The chemical problem at this site was to cover a largely helical surface in which aromatic and aliphatic side chains lay among serines, threonines and charged groups. A binder had to bury the nonpolar parts without stranding the polar ones. The target was a STAS domain-containing protein from a Planctomycetaceae bacterium, and the starting design was a 65-residue, three-helix minibinder. Binding was never measured; all structures and outcomes came from a structure prediction model.

Target sequence: MADKDLVTTEVVDGVTILSFSANQVSLTESVMPLVSSAFLAAADADPPKVVLDMGNVAFFSSSFIEVMFRLWNRINKCENSGFAISGLNAYCKEILEVTNLTTVWNVYSTRDEAVAALRDA

Starting binder: RLSEERAQEFFDGLRRFLAEELGLDEESARRMAESIVRYMRGPRPTEEDRAAPEDFLRLFRRAAN

A model of the two together, with the target as the first chain:
């Protein structure tokens, strides 16, 4: 994998997994165009079941919330869709809790749990 | 707790999202973004600050289609 591929895409059991190749990455304005581009591509998954693995993410800006919203909103229109988030550190989880987005999106401790939830749905 | 730099970046992005995607006028977007960021940073949210995340969620869900 090239060093410039910040966003990693895998498919496991029909579930597309988006993750990040750098340890302790901050998802801020400088990287948002790359992140947005990769997420838009994942929105075309078939079936549109997507796990966002945040295990390597130290912090994210509110622009990333918009990226997540656009991905989720696009796949949510499709049959057999699903969106789940895994691996949030306490700081990132608090961001979603304060904005009440944990009531919108299901959050799991590990990517395996998130994949299983979407696979079995 | 957010650092000052991260709080400013979060505010700027949230204000844009509220206005451009969720349809708030500029003043309302600024006020809501300020309230949410203040709620994230402070130990004592005001009554107005406590309402902002709920108002955000309603707008967020309404915009989803």
């Amino acid at each position: 994998m090239a060093d410039k591929d910040l966003v990693t895409t895998e498919v496991v059991d029909g579930v597309t997994i988006l993750s990040f190749s750098a340890n302790q990455v901050s998802l801020t304005e400088s990287v948002m165009p790359l992140v947005s581009s990769a997420f838009l591509a994942a929105a075309d998954a078939d079936p549109p079941k997507v796990v966002l693995d945040m295990g390597n993410v130290a912090f994210f800006s509110s622009s990333f919330i918009e990226v997540m919203f656009r991905l989720w909103n696009r796949i949510n229109k499709c049959e057999n869709s699903g969106f789940a988030i895994s691996g949030l550190n306490a700081y990132c989880k608090e961001i979603l809790e304060v904005t009440n987005l944990t009531t919108v999106w299901n959050v799991y401790s590990t990517r395996d749990e998130a994949v299983a939830a979407l696979r079995d749905a | 707790r957010l650092s000052e730099e991260r709080a400013q970046e979060f505010f700027d992005g949230l204000r844009r999202f509220l206005a451009e995607e969720l349809g708030l006028d500029e003043e309302s977007a600024r006020r809501m973004a300020e309230s949410i960021v203040r709620y994230m940073r402070g130990p004592r949210p005001t009554e107005e600050d406590r309402a902002a995340p709920e108002d955000f969620l309603r707008l967020f869900r309404r915009a989803a289609n």

Each trial substituted residues in the incumbent, the best binder up to that point, and was compared with it.

## Trial 1

The predicted effect of changing glutamate 9 to methionine, phenylalanine 60 to tryptophan and alanine 64 to valine was a large drop in target engagement. No reliable complex emerged. Glu9 had hydrogen-bonded to the backbone of target Glu29, despite their like charges. On helix 3, binder Phe60 had nestled among target Phe69, Trp72, Leu101, Val104 and Trp105, with Ala64 also against Trp72. Enlarging both may have crowded this patch, but the substitutions were not separated.

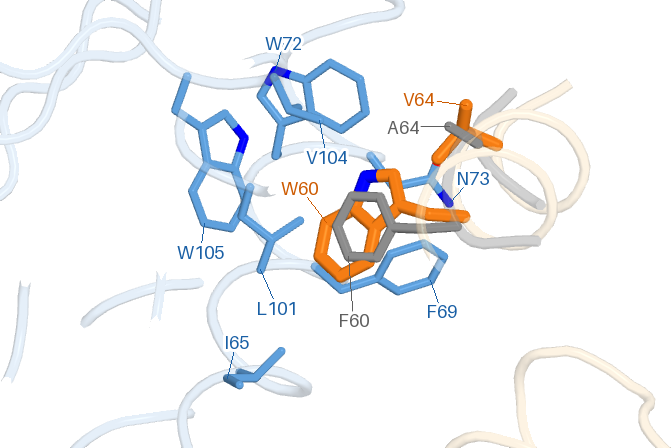
Phenylalanine 60 to tryptophan and alanine 64 to valine near target Phe69, Trp72 and Trp105, with old side chains gray, new ones orange and target residues blue. Throughout, dashed lines are the polar contacts of just the one model drawn; the text follows the consensus of the predictions, so the two can differ.

## Trial 2

What glutamate 21 to arginine, glutamate 54 to glutamine and alanine 63 to leucine did to predicted binding was weaken it greatly. The model could not place this variant with confidence. Glu21 had formed a salt bridge with target Arg70 while lying near Glu66, so reversing its charge could have exchanged one repulsion for another. Ala63 had touched target Phe69, where leucine would need more room, and Glu54 had only grazed target Asn100.

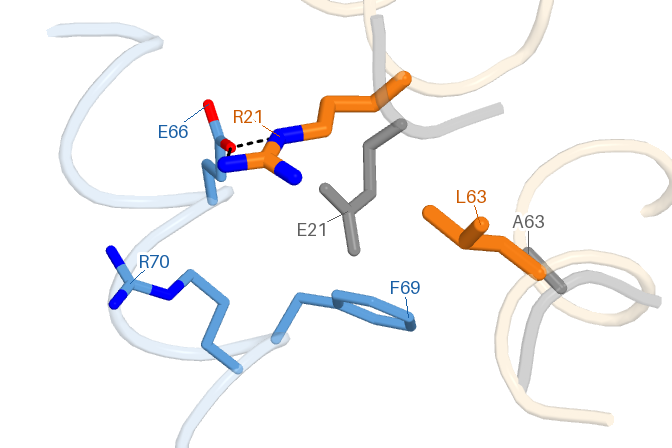
Glutamate 21 to arginine and alanine 63 to leucine beside target Glu66, Phe69 and Arg70.

## Trial 3

With phenylalanine 10 changed to tryptophan, the binder was expected to bind much more strongly. On helix 1, Phe10 had rested against target Ser61, Ser62 and Ile95, with a backbone hydrogen bond to Ser62. Trp10 kept all of this, reached target Phe59, Phe60 and Ile65, and hydrogen-bonded to the backbone of that Phe60. The indole probably suited the pocket because it offered both a broader nonpolar face and an NH donor. This variant became the incumbent.

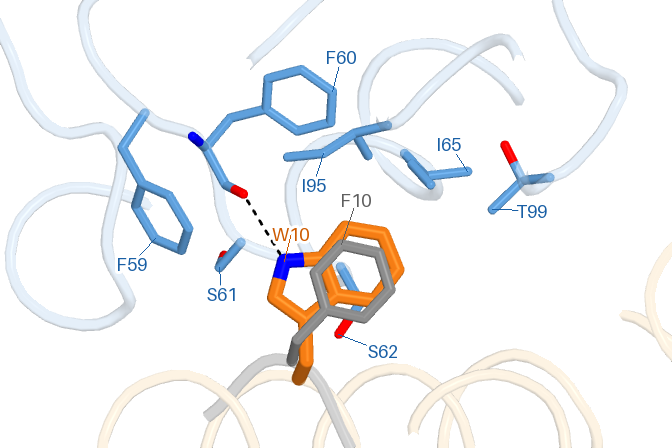
Phenylalanine 10 to tryptophan among target Phe59, Phe60, Ser61, Ser62, Ile65 and Ile95.

## Trial 4

After methionine 40 to leucine and leucine 59 to alanine, the modelled binder bound the target more readily. On helix 2, Met40 had touched target Ile95, whereas Leu40 also reached Val98. Branched leucine may have fitted these aliphatic residues better. Binder position 59 made no lasting target contact in either form, though an indirect contribution remained possible. Elsewhere, Glu9 lost touch with target Ser61, and Ala63 with target Phe69. Both substitutions were carried forward.

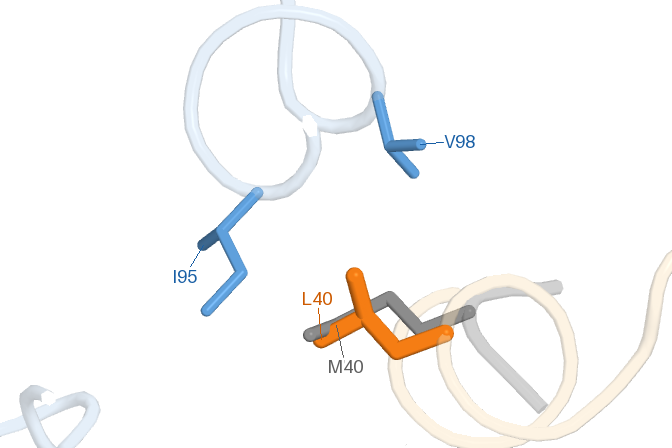
Methionine 40 to leucine beside target Ile95 and Val98.

## Trial 5

Changing serine 35 to leucine, proline 53 to valine and leucine 57 to glutamate improved predicted engagement relative to the incumbent. Val53 gave up proline's backbone hydrogen bond to target Asn100 but lay against Thr99 and Asn100. Glu57 retained leucine's contact with target Asn100 and added hydrogen bonds to it and Thr103, suggesting that a carboxylate suited this polar edge. Position 35 had no persistent target contact before or after.

The Glu9 and Ala63 contacts lost in trial 4 returned, and binder Arg61 now touched target Val104. All three substitutions entered the incumbent, with the credit undivided.

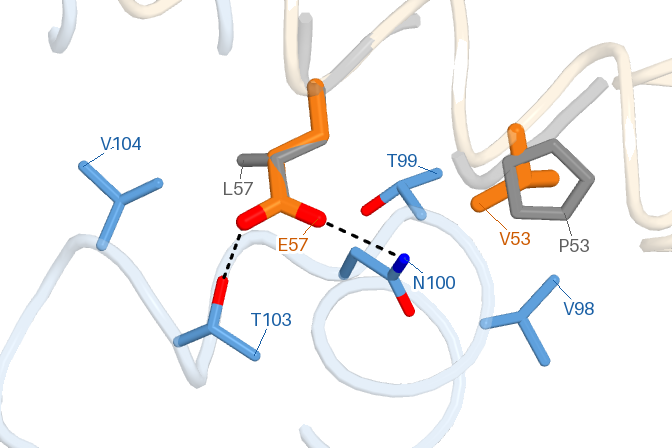
Leucine 57 to glutamate and proline 53 to valine near target Thr99, Asn100 and Thr103.

## Trial 6

What leucine 14 to glutamine and alanine 64 to valine did to computed binding was weaken it sharply. No dependable pose was found. Leu14 had hydrogen-bonded to target Ser62 through its backbone, which glutamine could also have done, so that contact did not explain the loss. Valine may have been too bulky against target Trp72, but, as in trial 1, it was not tested alone.

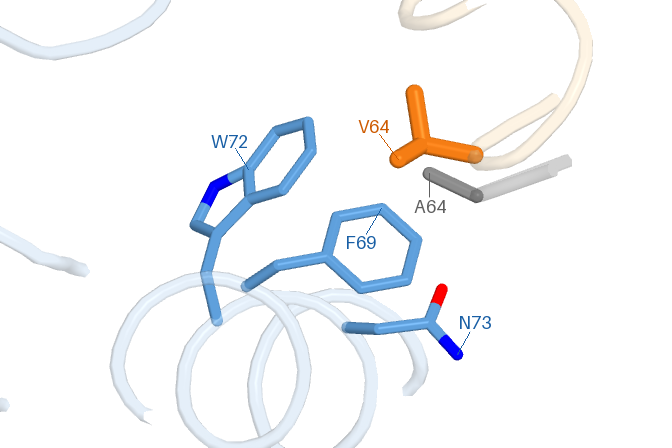
Alanine 64 to valine near target Phe69, Trp72 and Asn73.

## Trial 7

With phenylalanine 17 changed to tyrosine, the binder was predicted to bind far less strongly. Phe17 had lain against target Glu66 and Phe69, whereas the variant had no trustworthy placement. Since only a hydroxyl was added, the likely cause was a lack of room or of a hydrogen-bond partner at the ring's tip.

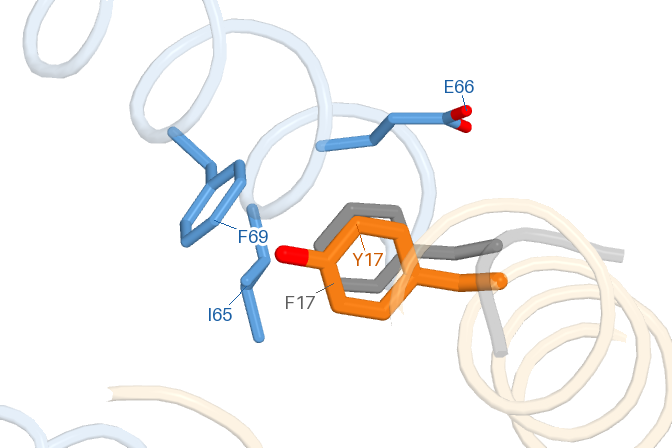
Phenylalanine 17 to tyrosine beside target Ile65, Glu66 and Phe69.

## Trial 8

After glutamate 9 to arginine and leucine 40 to tyrosine, the modelled binder engaged the target much less readily. Its position became uncertain. Arginine might have been expected to complement target Glu29, but it could not accept a backbone hydrogen bond as glutamate could. Tyrosine may also have been too large for leucine's place against target Ile95 and Val98. Either could have been responsible.

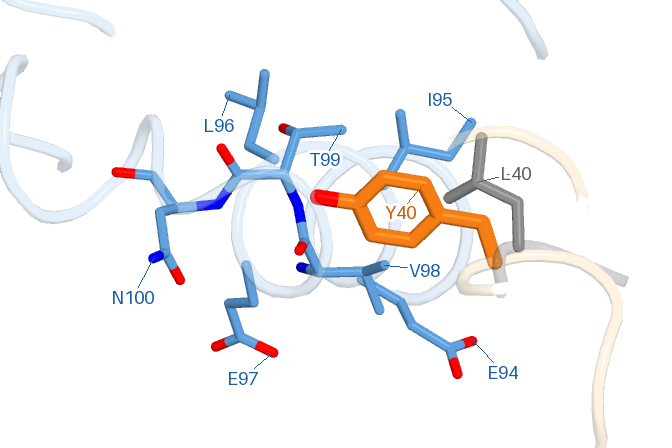
Leucine 40 to tyrosine near target Ile95 and Val98, with the variant laid onto the earlier design's pose.

## Trial 9

The predicted effect of tyrosine 39 to leucine was reduced engagement. Both side chains touched target Val98, and binder Arg1 even gained a salt bridge with target Glu94. The contacts did not explain the decline, although the flat ring may have covered Val98 more fully.

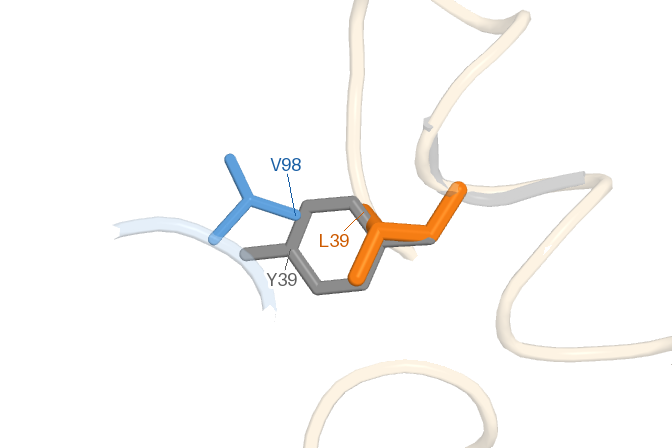
Tyrosine 39 to leucine beside target Val98.

## Trial 10

What arginine 1 to lysine did to predicted binding was weaken it. At the binder's N-terminus, Arg1 had made a backbone hydrogen bond to target Tyr91, whereas Lys1 instead formed a salt bridge with target Glu94. An ion pair there may have been worth little, since water competes well for exposed charges.

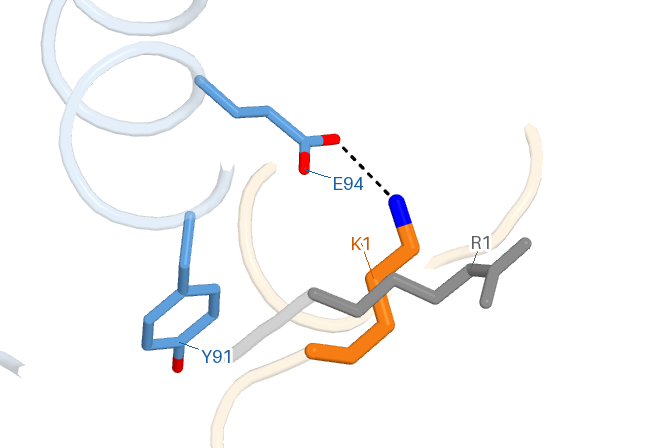
Arginine 1 to lysine near target Tyr91 and Glu94.

## Trial 11

With phenylalanine 56 changed to valine, the binder was expected to bind much less strongly. Phe56 on helix 3 had covered target Thr99 and Leu101, but Val56 only brushed Thr99, probably leaving a gap. The wider interface also shifted. Binder Phe60 gained target Ile65 but lost Trp72, while Arg1 lost its hydrogen bond to target Tyr91 and Glu9 its contact with target Ser61.

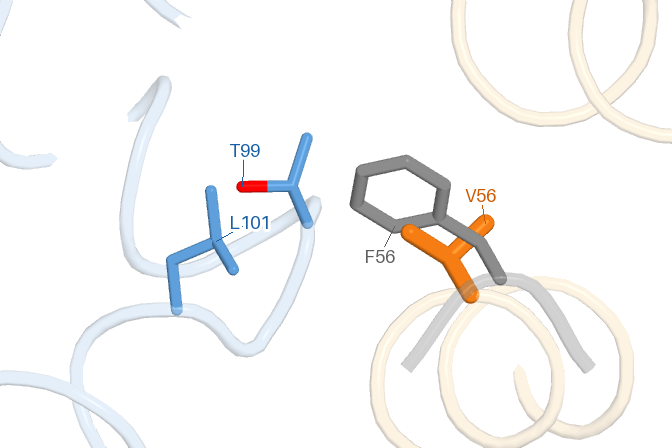
Phenylalanine 56 to valine beside target Thr99 and Leu101.

## Trial 12

After arginine 1 to leucine, leucine 2 to lysine and phenylalanine 56 to serine, the modelled binder bound far less readily. No convincing complex formed. Small, polar serine was unlikely to replace the ring against target Thr99 and Leu101, in keeping with trial 11. However, lysine also put a charge where Leu2 had touched target Phe59, and Arg1's backbone bond to target Tyr91 may have been disturbed.

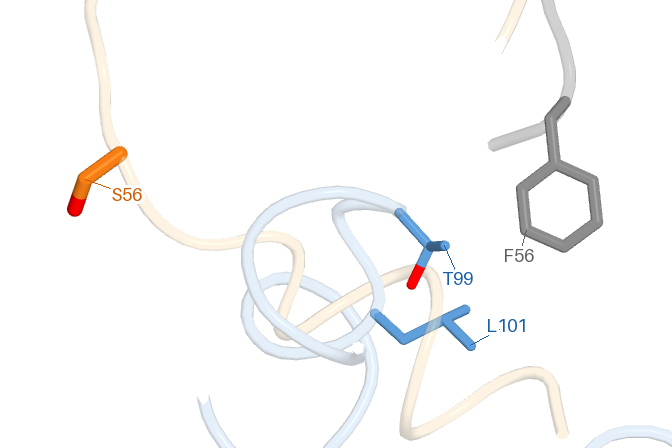
Phenylalanine 56 to serine near target Thr99 and Leu101, with the variant superimposed on the earlier design's pose.

## Trial 13

Changing leucine 2 to tryptophan, arginine 6 to tyrosine and tryptophan 10 to asparagine greatly reduced predicted engagement. The model settled on no clear arrangement. Leu2 and Arg6 had both touched target Phe59, and two new rings may have crowded it. Asparagine could still donate a hydrogen bond but lacked the surface with which Trp10 had filled its pocket. The individual effects were unresolved.

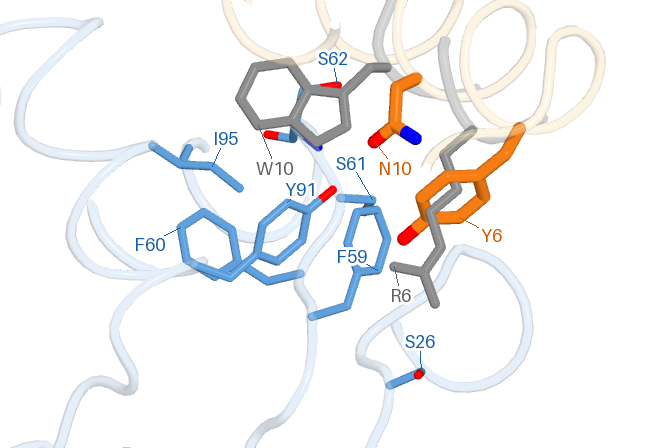
Tryptophan 10 to asparagine and arginine 6 to tyrosine near target Phe59, Phe60 and Ile95, overlaid on the earlier design's pose.

## Trial 14

What tryptophan 10 to glutamate did to computed binding was weaken it severely. This substitution alone left the binder without a reliable pose. Glutamate presumably brought a charge against target Phe59, Ile65 and Ile95, and its carboxylate could not donate a hydrogen bond to the backbone of target Phe60.

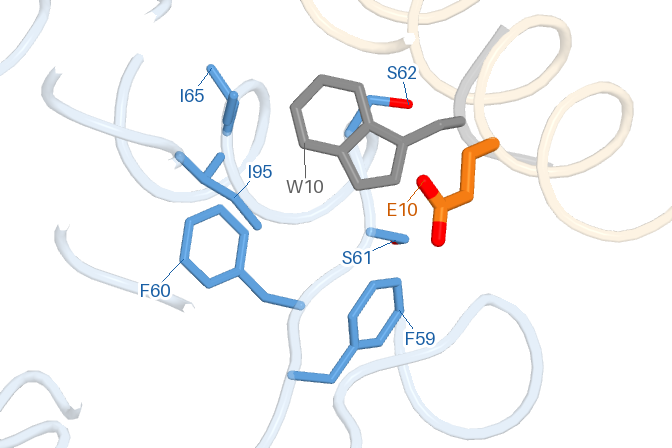
Tryptophan 10 to glutamate among target Phe59, Phe60, Ile65 and Ile95, with the variant laid onto the earlier design's pose.

## Trial 15

With leucine 2 changed to tyrosine, glutamate 9 to tryptophan and glutamate 57 to aspartate, the binder was predicted to bind far less strongly. It could not be placed with any certainty. The new rings added bulk where Leu2 had met target Phe59 and Glu9 had met target Glu29 and Ser61. Aspartate kept the charge at position 57 but may have been too short to reach target Asn100 and Thr103. None could be singled out.

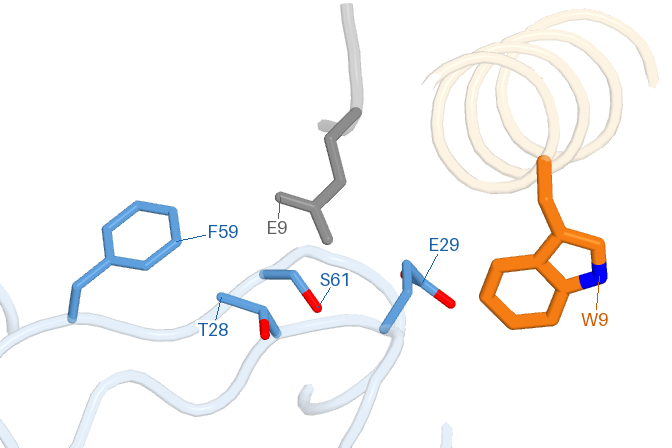
Glutamate 9 to tryptophan near target Thr28, Glu29, Phe59 and Ser61, overlaid on the earlier design's pose.

## Trial 16

After arginine 6 to valine, phenylalanine 56 to lysine and arginine 61 to asparagine, the modelled binder bound much less readily. The complex was again poorly defined. Valine shortened the side chain that had touched target Phe59, and lysine placed a charge near target Leu101. Asparagine probably lacked the reach with which Arg61 had hydrogen-bonded to target Thr103 and touched Val104. Any of these could have contributed.

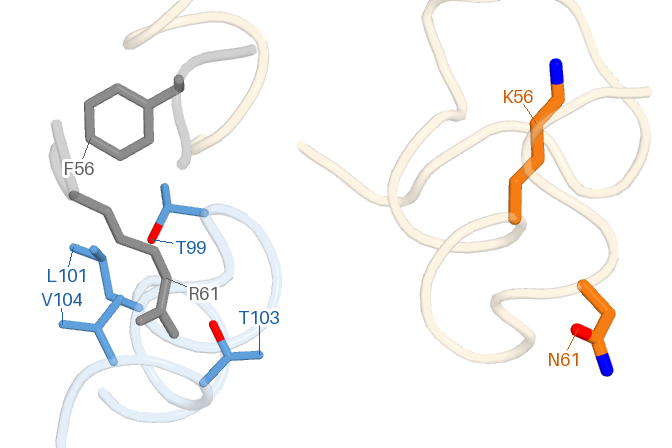
Arginine 61 to asparagine and phenylalanine 56 to lysine near target Thr99, Leu101, Thr103 and Val104, superimposed on the earlier design's pose.

## The final design and the target's preferences

The best design overall came from trial 5 and carried Trp10, Leu35, Leu40, Val53, Glu57 and Ala59. Its interface was modelled with confidence, and it was predicted to bind far better than the starting design.

Final binder: RLSEERAQEWFDGLRRFLAEELGLDEESARRMAELIVRYLRGPRPTEEDRAAVEDFERAFRRAAN

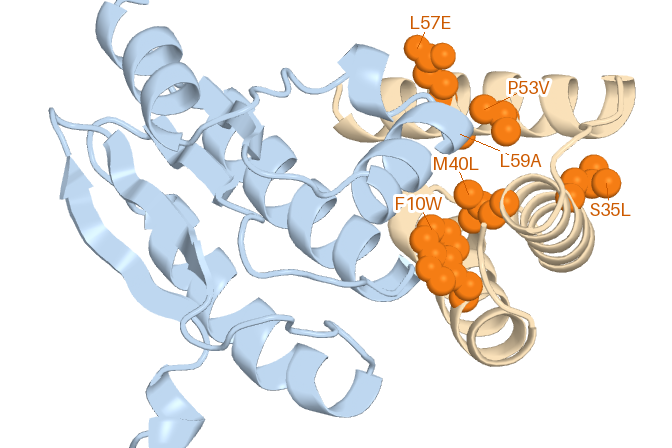
The final complex, with the target pale blue, the binder pale orange and the side chains that differ from the start as orange spheres.

The predictions favored well-fitted aromatic side chains at the heart of the interface. The clearest cases were tryptophan at binder position 10, filling the pocket by target Phe59, Phe60 and Ile95; phenylalanine at 17, against target Glu66 and Phe69; and phenylalanine at 56, over target Thr99 and Leu101. Tyrosine was also preferred to leucine at 39, beside target Val98.

Less certainly, since these were only changed in combination, they favored leucine at binder position 40, phenylalanine at 60 and small alanines at 63 and 64. At the polar edges, the same caveat applied to Glu9 beside target Glu29, and to Glu57 and Arg61 along target Asn100 and Thr103.

The predictions argued against a negative charge at binder position 10, a ring hydroxyl at 17 and a small side chain at 56. They also gave no support to pursuing a salt bridge from the binder's N-terminus to target Glu94.